# Nanobody edits against Toll-like receptor 3

Target sequence, from Toll-like receptor 3: MKIPSNLSLDTQVLLLQSNLISHTNGELEALVNLTELDFSQNNFSTVEAVGLRSMNHLTTLHLEENQITELPDFCLKNLSNLQELYINHNRINSISAQRLEVFTTC

Starting nanobody (both chains numbered sequentially): EVQLVESGGGLVQAGGSLRLSCAASGSISSILVMGWYRQAPGKQRVVVASITSEGNTYYSNSVKGRFTISRDNAKNTVYLQMNSLKPEDTAVYYCWLLLTKLRQYWGQGTQVTVSS

Computed backbone of the complex, before any changes:
């Protein structure tokens, strides 16, 4: 599955749950009003693959039921703008000390 | 906002046991991770153990096999059972909480002192 190419530029809520999406390649860059994005039940391996750097207004991100293996890099641009991040039902079964220590520096 | 209240610290002889508790209260949304950090005199605060909302655990190598982290989701409480304590476990132990809002919270710390 791929991200639709005919999205309205004023889209605020994008629901793409239950697809085979594993990353973005800038397809969502033009959606400057995007505030909520649902990628639940996809094939993401990292939070970074979502492409948050282009999503300056995003406040809610659903990534539950993906294949994410570790906590996000908390210094990632726009991550601190999120009001809600859902990453339950993933593969976070080995948490590195480095990720846990980043909470104290950002 | 969230308040973390730690208990269970104290003075114990080497080889002894302590159980730390940390209860979270206030405006608690979904919890992503709970854990324990410690800071020995003159050293940096380091992770001891953590547990995800789904029950996956992490232990630092210095405490594996001796410490057990657990949680009670109904009470928003995390526990650290510390067995076979050693003088090098002497530190202030801090409860830590990460919400899905990506807000982290720290407890005030509780002193654990292990005498030889």
């Amino acid at each position: 599955m791929k991200i639709p190419s005919n999205l309205s530029l004023d889209t605020q809520v994008l629901l793409l749950q239950s697809n085979l999406i594993s990353h973005t390649n800038g397809e969502l860059e033009a959606l400057v009003n995007l505030t909520e994005l649902d990628f639940s039940q996809n094939n993401f391996s990292t939070v970074e693959a979502v492409g948050l750097r282009s999503m300056n207004h995003l406040t809610t991100l659903h990534l539950e039921e993906n294949q994410i293996t570790e906590l996000p890099d908390f210094c990632l641009k726009n991550l601190s703008n999120l009001q809600e991040l859902y990453i339950n039902h993933n593969r976070i079964n080995s948490i590195s000390a480095q990720r846990l220590e980043v909470f104290t520096t950002c | 906002e969230v308040q973390l209240v730690e208990s269970g610290g104290g003075l114990v002889q080497a080889g002894g046991s302590l159980r730390l508790s940390c209860a979270a209260s206030g405006s608690i949304s979904s919890i992503l991770v709970m854990g324990w950090y410690r800071q020995a005199p003159g050293k940096q605060r380091v992770v001891v153990a953590s547990i995800t909302s789904e029950g996956n655990t992490y232990y630092s190598n210095s405490v594996k096999g001796r410490f057990t982290i657990s949680r009670d989701n109904a009470k928003n409480t995390v526990y650290l059972q510390m067995n076979s304590l050693k003088p090098e476990d002497t530190a202030v132990y801090y409860c830590w909480l990460l919400l899905t809002k990506l807000r982290q919270y720290w407890g005030q710390g509780t002193q654990v002192t292990v005498s030889s």

All binding outcomes here are computed from predicted structures, and nothing is measured.

1. The first candidate applies L32R/Y58R to the starting design, the initial baseline. Binder Leu32 in CDR1 rests against target Leu71 and Ile87, and binder Tyr58 in CDR2 against target Ile95. The double edit compromises predicted affinity for the target. The candidate has no reliable pose, so its contacts are unknown. Two charges beside hydrocarbon side chains are a plausible cause, though their effects cannot be separated.

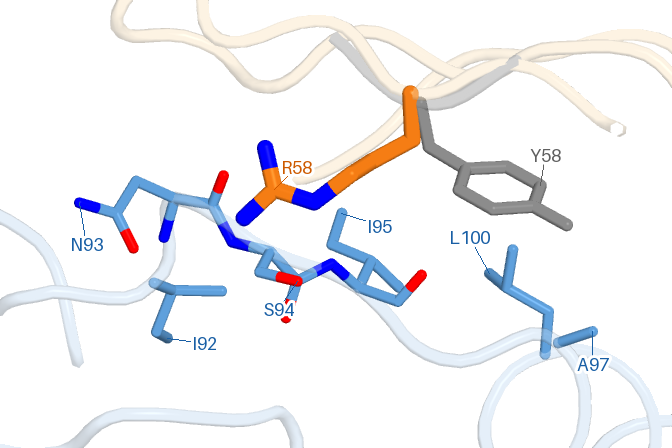
Y58R overlaid on the baseline pose near target Ile95, Ala97 and Leu100, with the old side chain gray, the new one orange and target residues blue. Dashes in these pictures mark polar contacts in a single prediction; the text follows the consensus of the predictions, so the two can differ.

2. Y58N replaces the same ring, which touches target Ile95, with a small neutral amide. Predicted binding after Y58N is about the same, and the baseline keeps tyrosine. Binder Asn58 meets target Ser94 instead, while binder Glu54 loses a hydrogen bond to target His89. The ring seems dispensable in this background, perhaps because the new contact partly compensates.

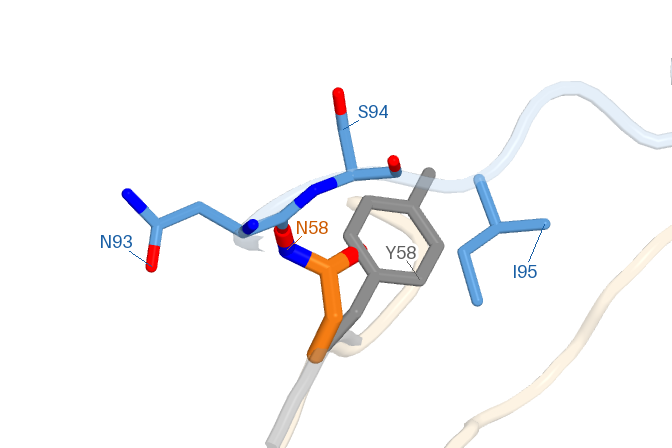
Y58N beside target Asn93, Ser94 and Ile95, with the old binder overlaid on the new pose.

3. L102R puts a charge in CDR3, where binder Leu102 nestles against target Leu79 and Leu85. The modelled L102R variant seems to bind less strongly than the baseline. It cannot be placed on the target with confidence. These leucines probably offer arginine nothing to offset the cost of taking its charge out of water.

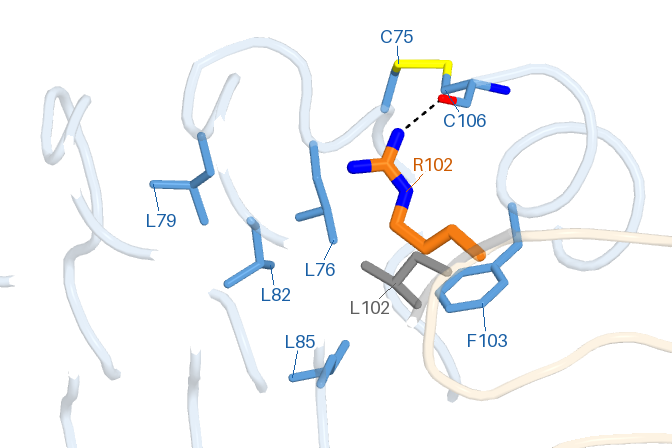
L102R among target Leu79, Leu82, Leu85 and Phe103.

4. T52N/K101S changes binder Thr52 in CDR2, which grazes target Ile92 and Ile95, and binder Lys101 in CDR3, which lies along target Gln83 and Glu84. In the presence of T52N/K101S, predicted binding appears diminished. No dependable complex emerges. An amide may suit the isoleucines poorly, or serine may be too small to replace the lysine's packing; either edit could be responsible.

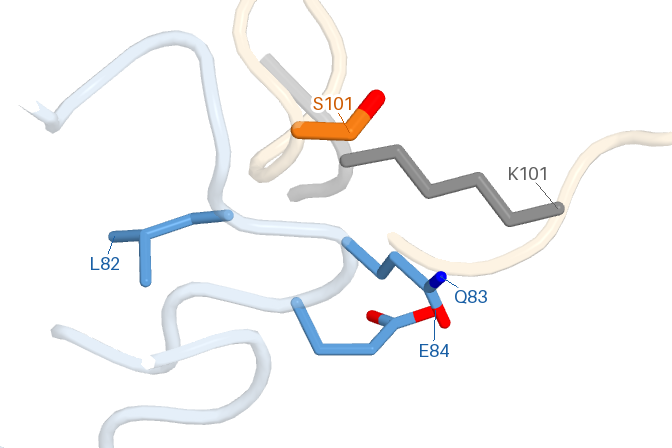
K101S overlaid on the baseline pose beside target Leu82, Gln83 and Glu84.

5. T100A trims binder Thr100 in CDR3, which hydrogen-bonds to target Glu84 through its side chain and to the backbone of target Leu85 through its own backbone. The model output for T100A is essentially unaltered binding, and the edit is not kept. Binder Ala100 retains the backbone bond and touches target Tyr86. Elsewhere, binder Tyr37 reaches target Thr104, and binder Gln104 leaves target Phe103. The hydroxyl's bond therefore looks expendable, while backbone pairing survives the change of side chain.

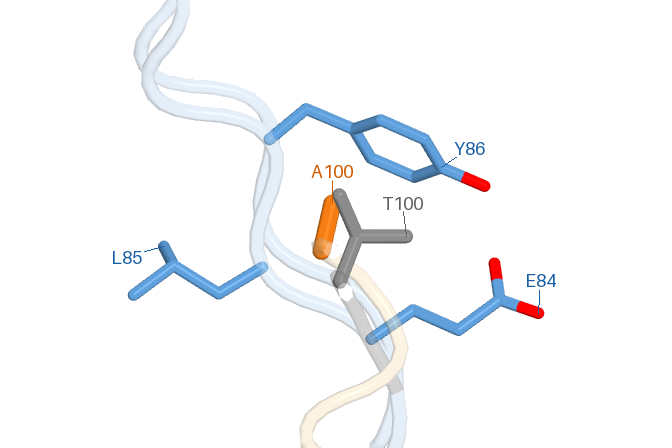
T100A next to target Glu84, Leu85 and Tyr86.

6. N56M/L102Y alters two loops. Binder Asn56 in CDR2 hydrogen-bonds to the backbone of target Ile92 and touches target Asn93, while binder Leu102 contacts target Leu79 and Leu85. With this variant, binding is expected to increase, and it becomes the baseline. Binder Met56 lies against target Ile92, Asn93 and Ile95. Binder Tyr102 keeps the leucine contacts, adds target Pro72, Phe74 and Phe103, and hydrogen-bonds to the Pro72 backbone. Framework Tyr37 and Arg45 gain contact with target Thr104, although binder Glu54 loses its bonds to target His89 and binder Leu98 parts from target Phe74. Tyrosine plausibly fills the hydrophobic patch more fully while satisfying a backbone polar group, but neither edit is tested alone.

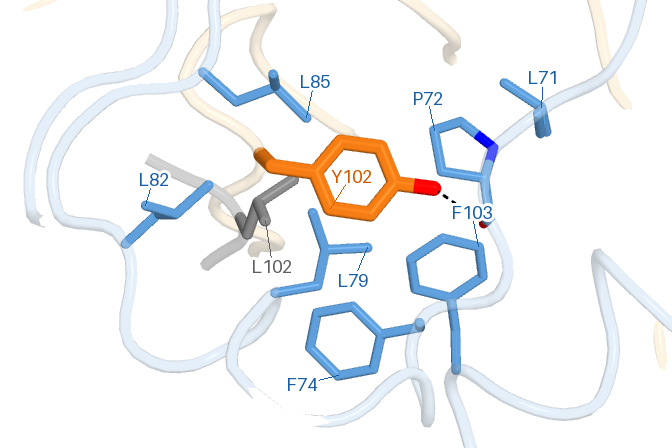
L102Y among target Pro72, Phe74, Leu79, Leu85 and Phe103.

7. S50N/T52R enlarges two CDR2 residues: Ser50, which touches target Leu100, and Thr52, which only brushes target Ile95. The pair severely compromises predicted affinity. No trustworthy pose results. Larger polar groups, one of them charged, may crowd a nonpolar surface that accommodates the small originals.

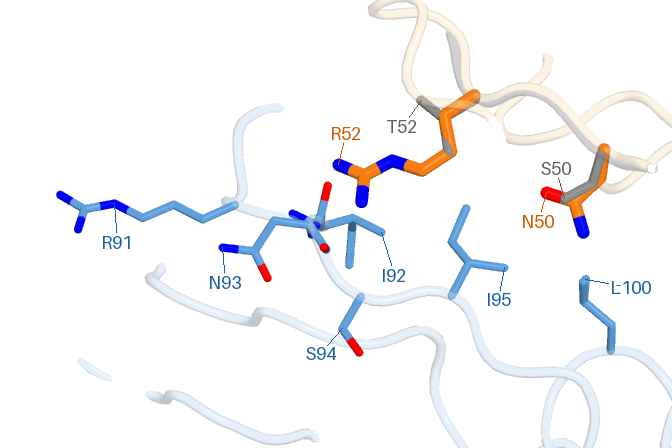
S50N/T52R overlaid on the baseline pose near target Ile92, Ile95 and Leu100.

8. V33N/Y58P edits binder Val33 in CDR1, which contacts target Leu71, and binder Tyr58, which now spans target Ile95, Ala97 and Leu100. Computed binding after V33N/Y58P is much weaker. The binder's placement is uncertain. Asparagine would make a hydrophobic contact polar, while proline removes the aromatic ring and may distort the strand, so both could contribute.

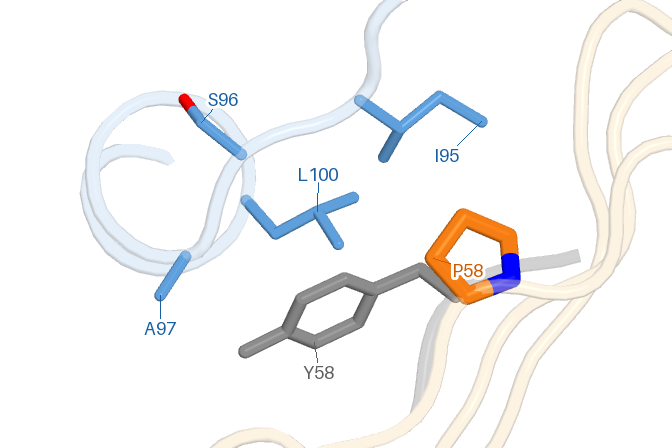
Y58P overlaid on the baseline pose beside target Ile95, Ser96, Ala97 and Leu100.

9. Q104F replaces binder Gln104 in CDR3, which leans on target Phe103 and hydrogen-bonds to its backbone. In the prediction, the Q104F variant seems to bind far less strongly than the baseline. There is no reliable pose to inspect. Phenylalanine's side chain cannot make that hydrogen bond, and its rigid ring may not fit, even with an aromatic neighbor.

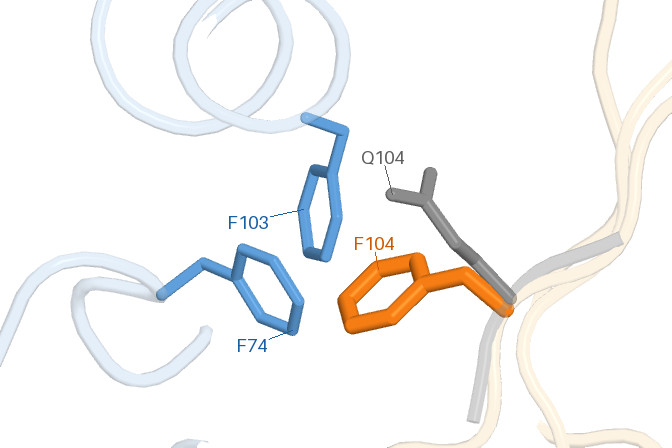
Q104F overlaid on the baseline pose near target Phe74 and Phe103.

10. L98F enlarges binder Leu98, another CDR3 residue against target Phe103. In the presence of L98F, modelled binding appears diminished. The new contacts cannot be assigned with confidence. Since the side chain stays hydrophobic, its size or shape is the likelier problem.

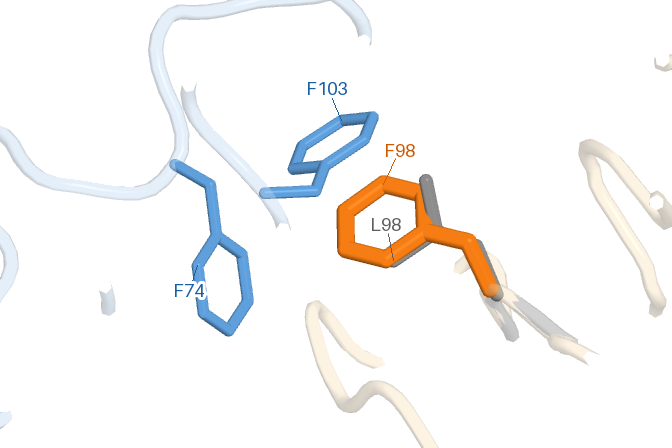
L98F beside target Phe74 and Phe103.

11. V33W/Y58F adds bulk at binder Val33, next to target Leu71, and removes the hydroxyl of binder Tyr58, which covers target Ile95, Ala97 and Leu100. The model output for V33W/Y58F is greatly impaired binding. No convincing complex is found. Crowding by tryptophan is a reasonable guess, as it is the more drastic change, but a role for the lost hydroxyl is not excluded.

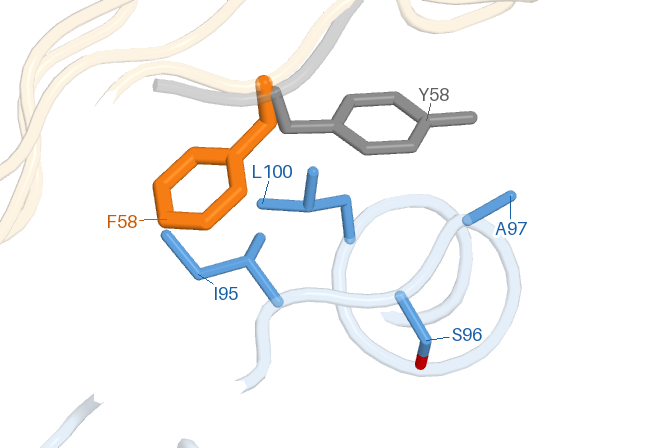
Y58F overlaid on the baseline pose near target Ile95, Ala97 and Leu100.

12. T52D introduces an acid at binder Thr52, which lies just within reach of target Ile95. With T52D, binding is expected to fall far below the baseline. The pose is unresolved. A carboxylate probably loses water here without finding a partner, suggesting that even a marginal contact can be sensitive to charge.

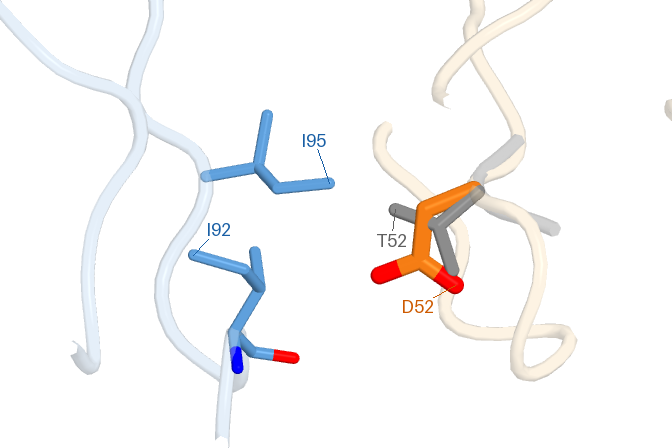
T52D overlaid on the baseline pose beside target Ile92 and Ile95.

13. L98Q swaps binder Leu98, against target Phe103, for a polar residue of similar size. The edit sharply compromises predicted affinity. It yields no credible pose. Taken with L98F, this suggests that the position needs both nonpolar character and a leucine-like shape, with polarity the costlier departure.

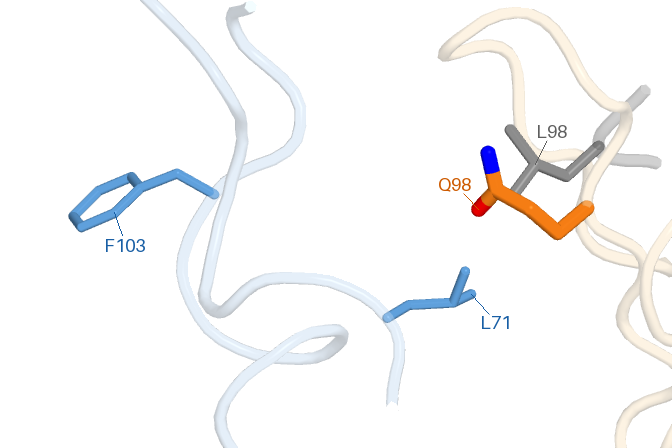
L98Q near target Leu71 and Phe103.

14. Y58K puts a flexible, charged chain where binder Tyr58 meets target Ile95, Ala97 and Leu100. Predicted binding after Y58K is weaker. Where the lysine would sit is uncertain. Because neutral asparagine is tolerated in the starting design, charge may be the difficulty, although the ring touches more of the target in this baseline and may now be harder to replace.

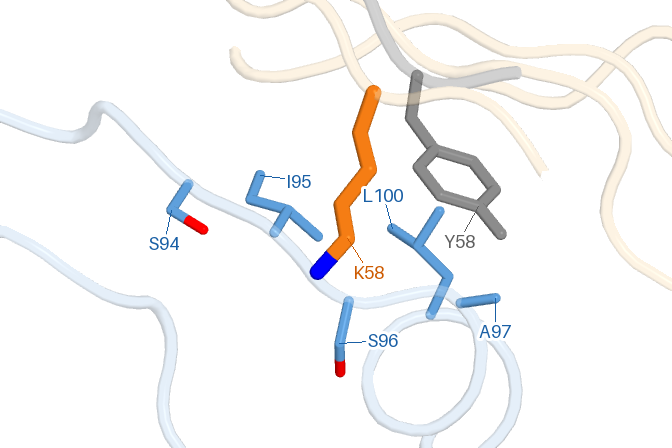
Y58K beside target Ile95, Ser96, Ala97 and Leu100.

15. V33Y/S50Y places rings at binder Val33 and Ser50, which touch target Leu71 and Leu100 respectively. The modelled variant seems to bind much less strongly than the baseline. It has no well-defined placement. Both sites may be short of room, but neither is ever edited alone.

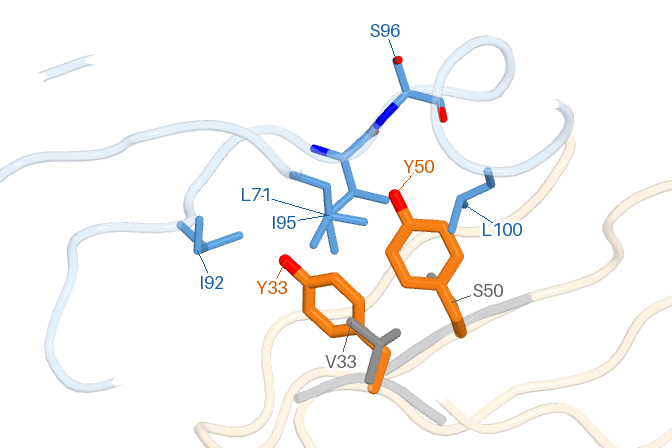
V33Y/S50Y overlaid on the baseline pose near target Leu71, Ile95 and Leu100.

16. K101T shortens binder Lys101 in CDR3, which in this baseline lies against target Glu84. In the presence of K101T, predicted binding appears greatly enhanced, and the candidate becomes the baseline. Binder Thr101 contacts target Tyr86. Binder Thr100 gains a backbone-to-backbone hydrogen bond with target Ile87 and touches target Asn88. Binder Tyr102 adds a bond to the backbone of target Phe74 while leaving target Leu79. Beta-branched threonine favors an extended backbone, which may help CDR3 align with the target strand and outweigh any lost attraction between lysine and glutamate. The earlier serine at this position comes with T52N, so it offers no clean comparison.

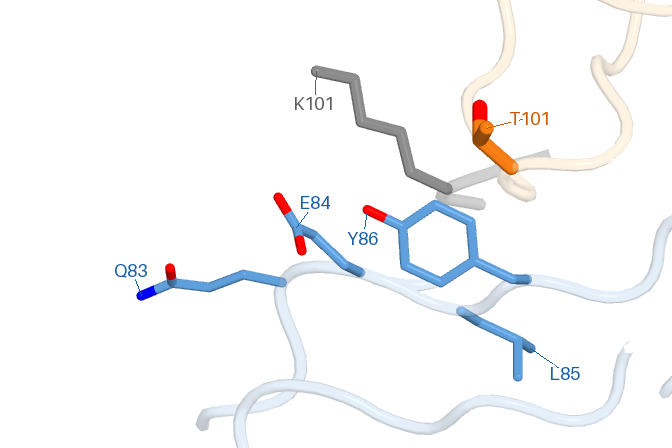
K101T alongside target Gln83, Glu84, Leu85 and Tyr86.

The best design overall carries N56M/K101T/L102Y: EVQLVESGGGLVQAGGSLRLSCAASGSISSILVMGWYRQAPGKQRVVVASITSEGMTYYSNSVKGRFTISRDNAKNTVYLQMNSLKPEDTAVYYCWLLLTTYRQYWGQGTQVTVSS

It is predicted to bind far more strongly than the starting design, with moderate confidence in the modelled interface.

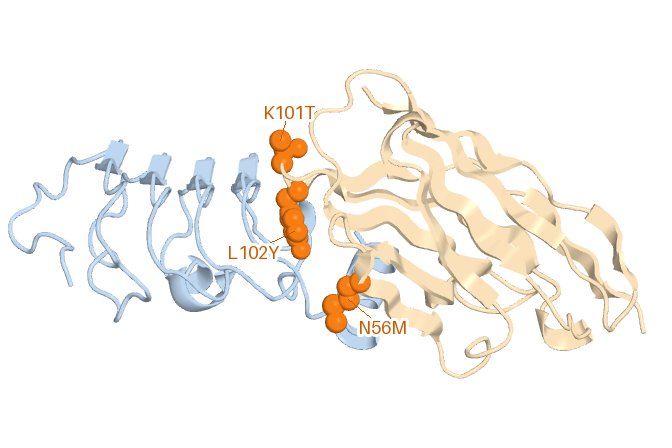
The whole final complex, with the target pale blue, the binder pale orange and the N56M/K101T/L102Y side chains as orange spheres.

The predictions favor a binder that covers this target's hydrophobic side chains and hydrogen-bonds to its exposed backbone. In CDR3, that means threonine at 101 beside target Tyr86, backbone pairing at binder position 100, and Leu98 and Gln104 against target Phe103. Binder Tyr102, in the patch around target Pro72, Phe74 and Leu85, is favored jointly with binder Met56 near target Asn93. Framework Tyr37, Arg45, Val47, Trp96 and Trp106 cover the target's helical stretch from Leu100 to Thr104, though no edit tests them.

In CDR1 and CDR2, the predictions favor retaining nonpolar Leu32 and Val33, small Ser50 and Thr52, and an uncharged residue such as tyrosine at 58; the evidence for 32, 33 and 50 comes only from paired edits. They disfavor aspartate at binder position 52, positive charge at 58 or 102, phenylalanine at 98 or 104, glutamine at 98, and probably added bulk at 33 and 50.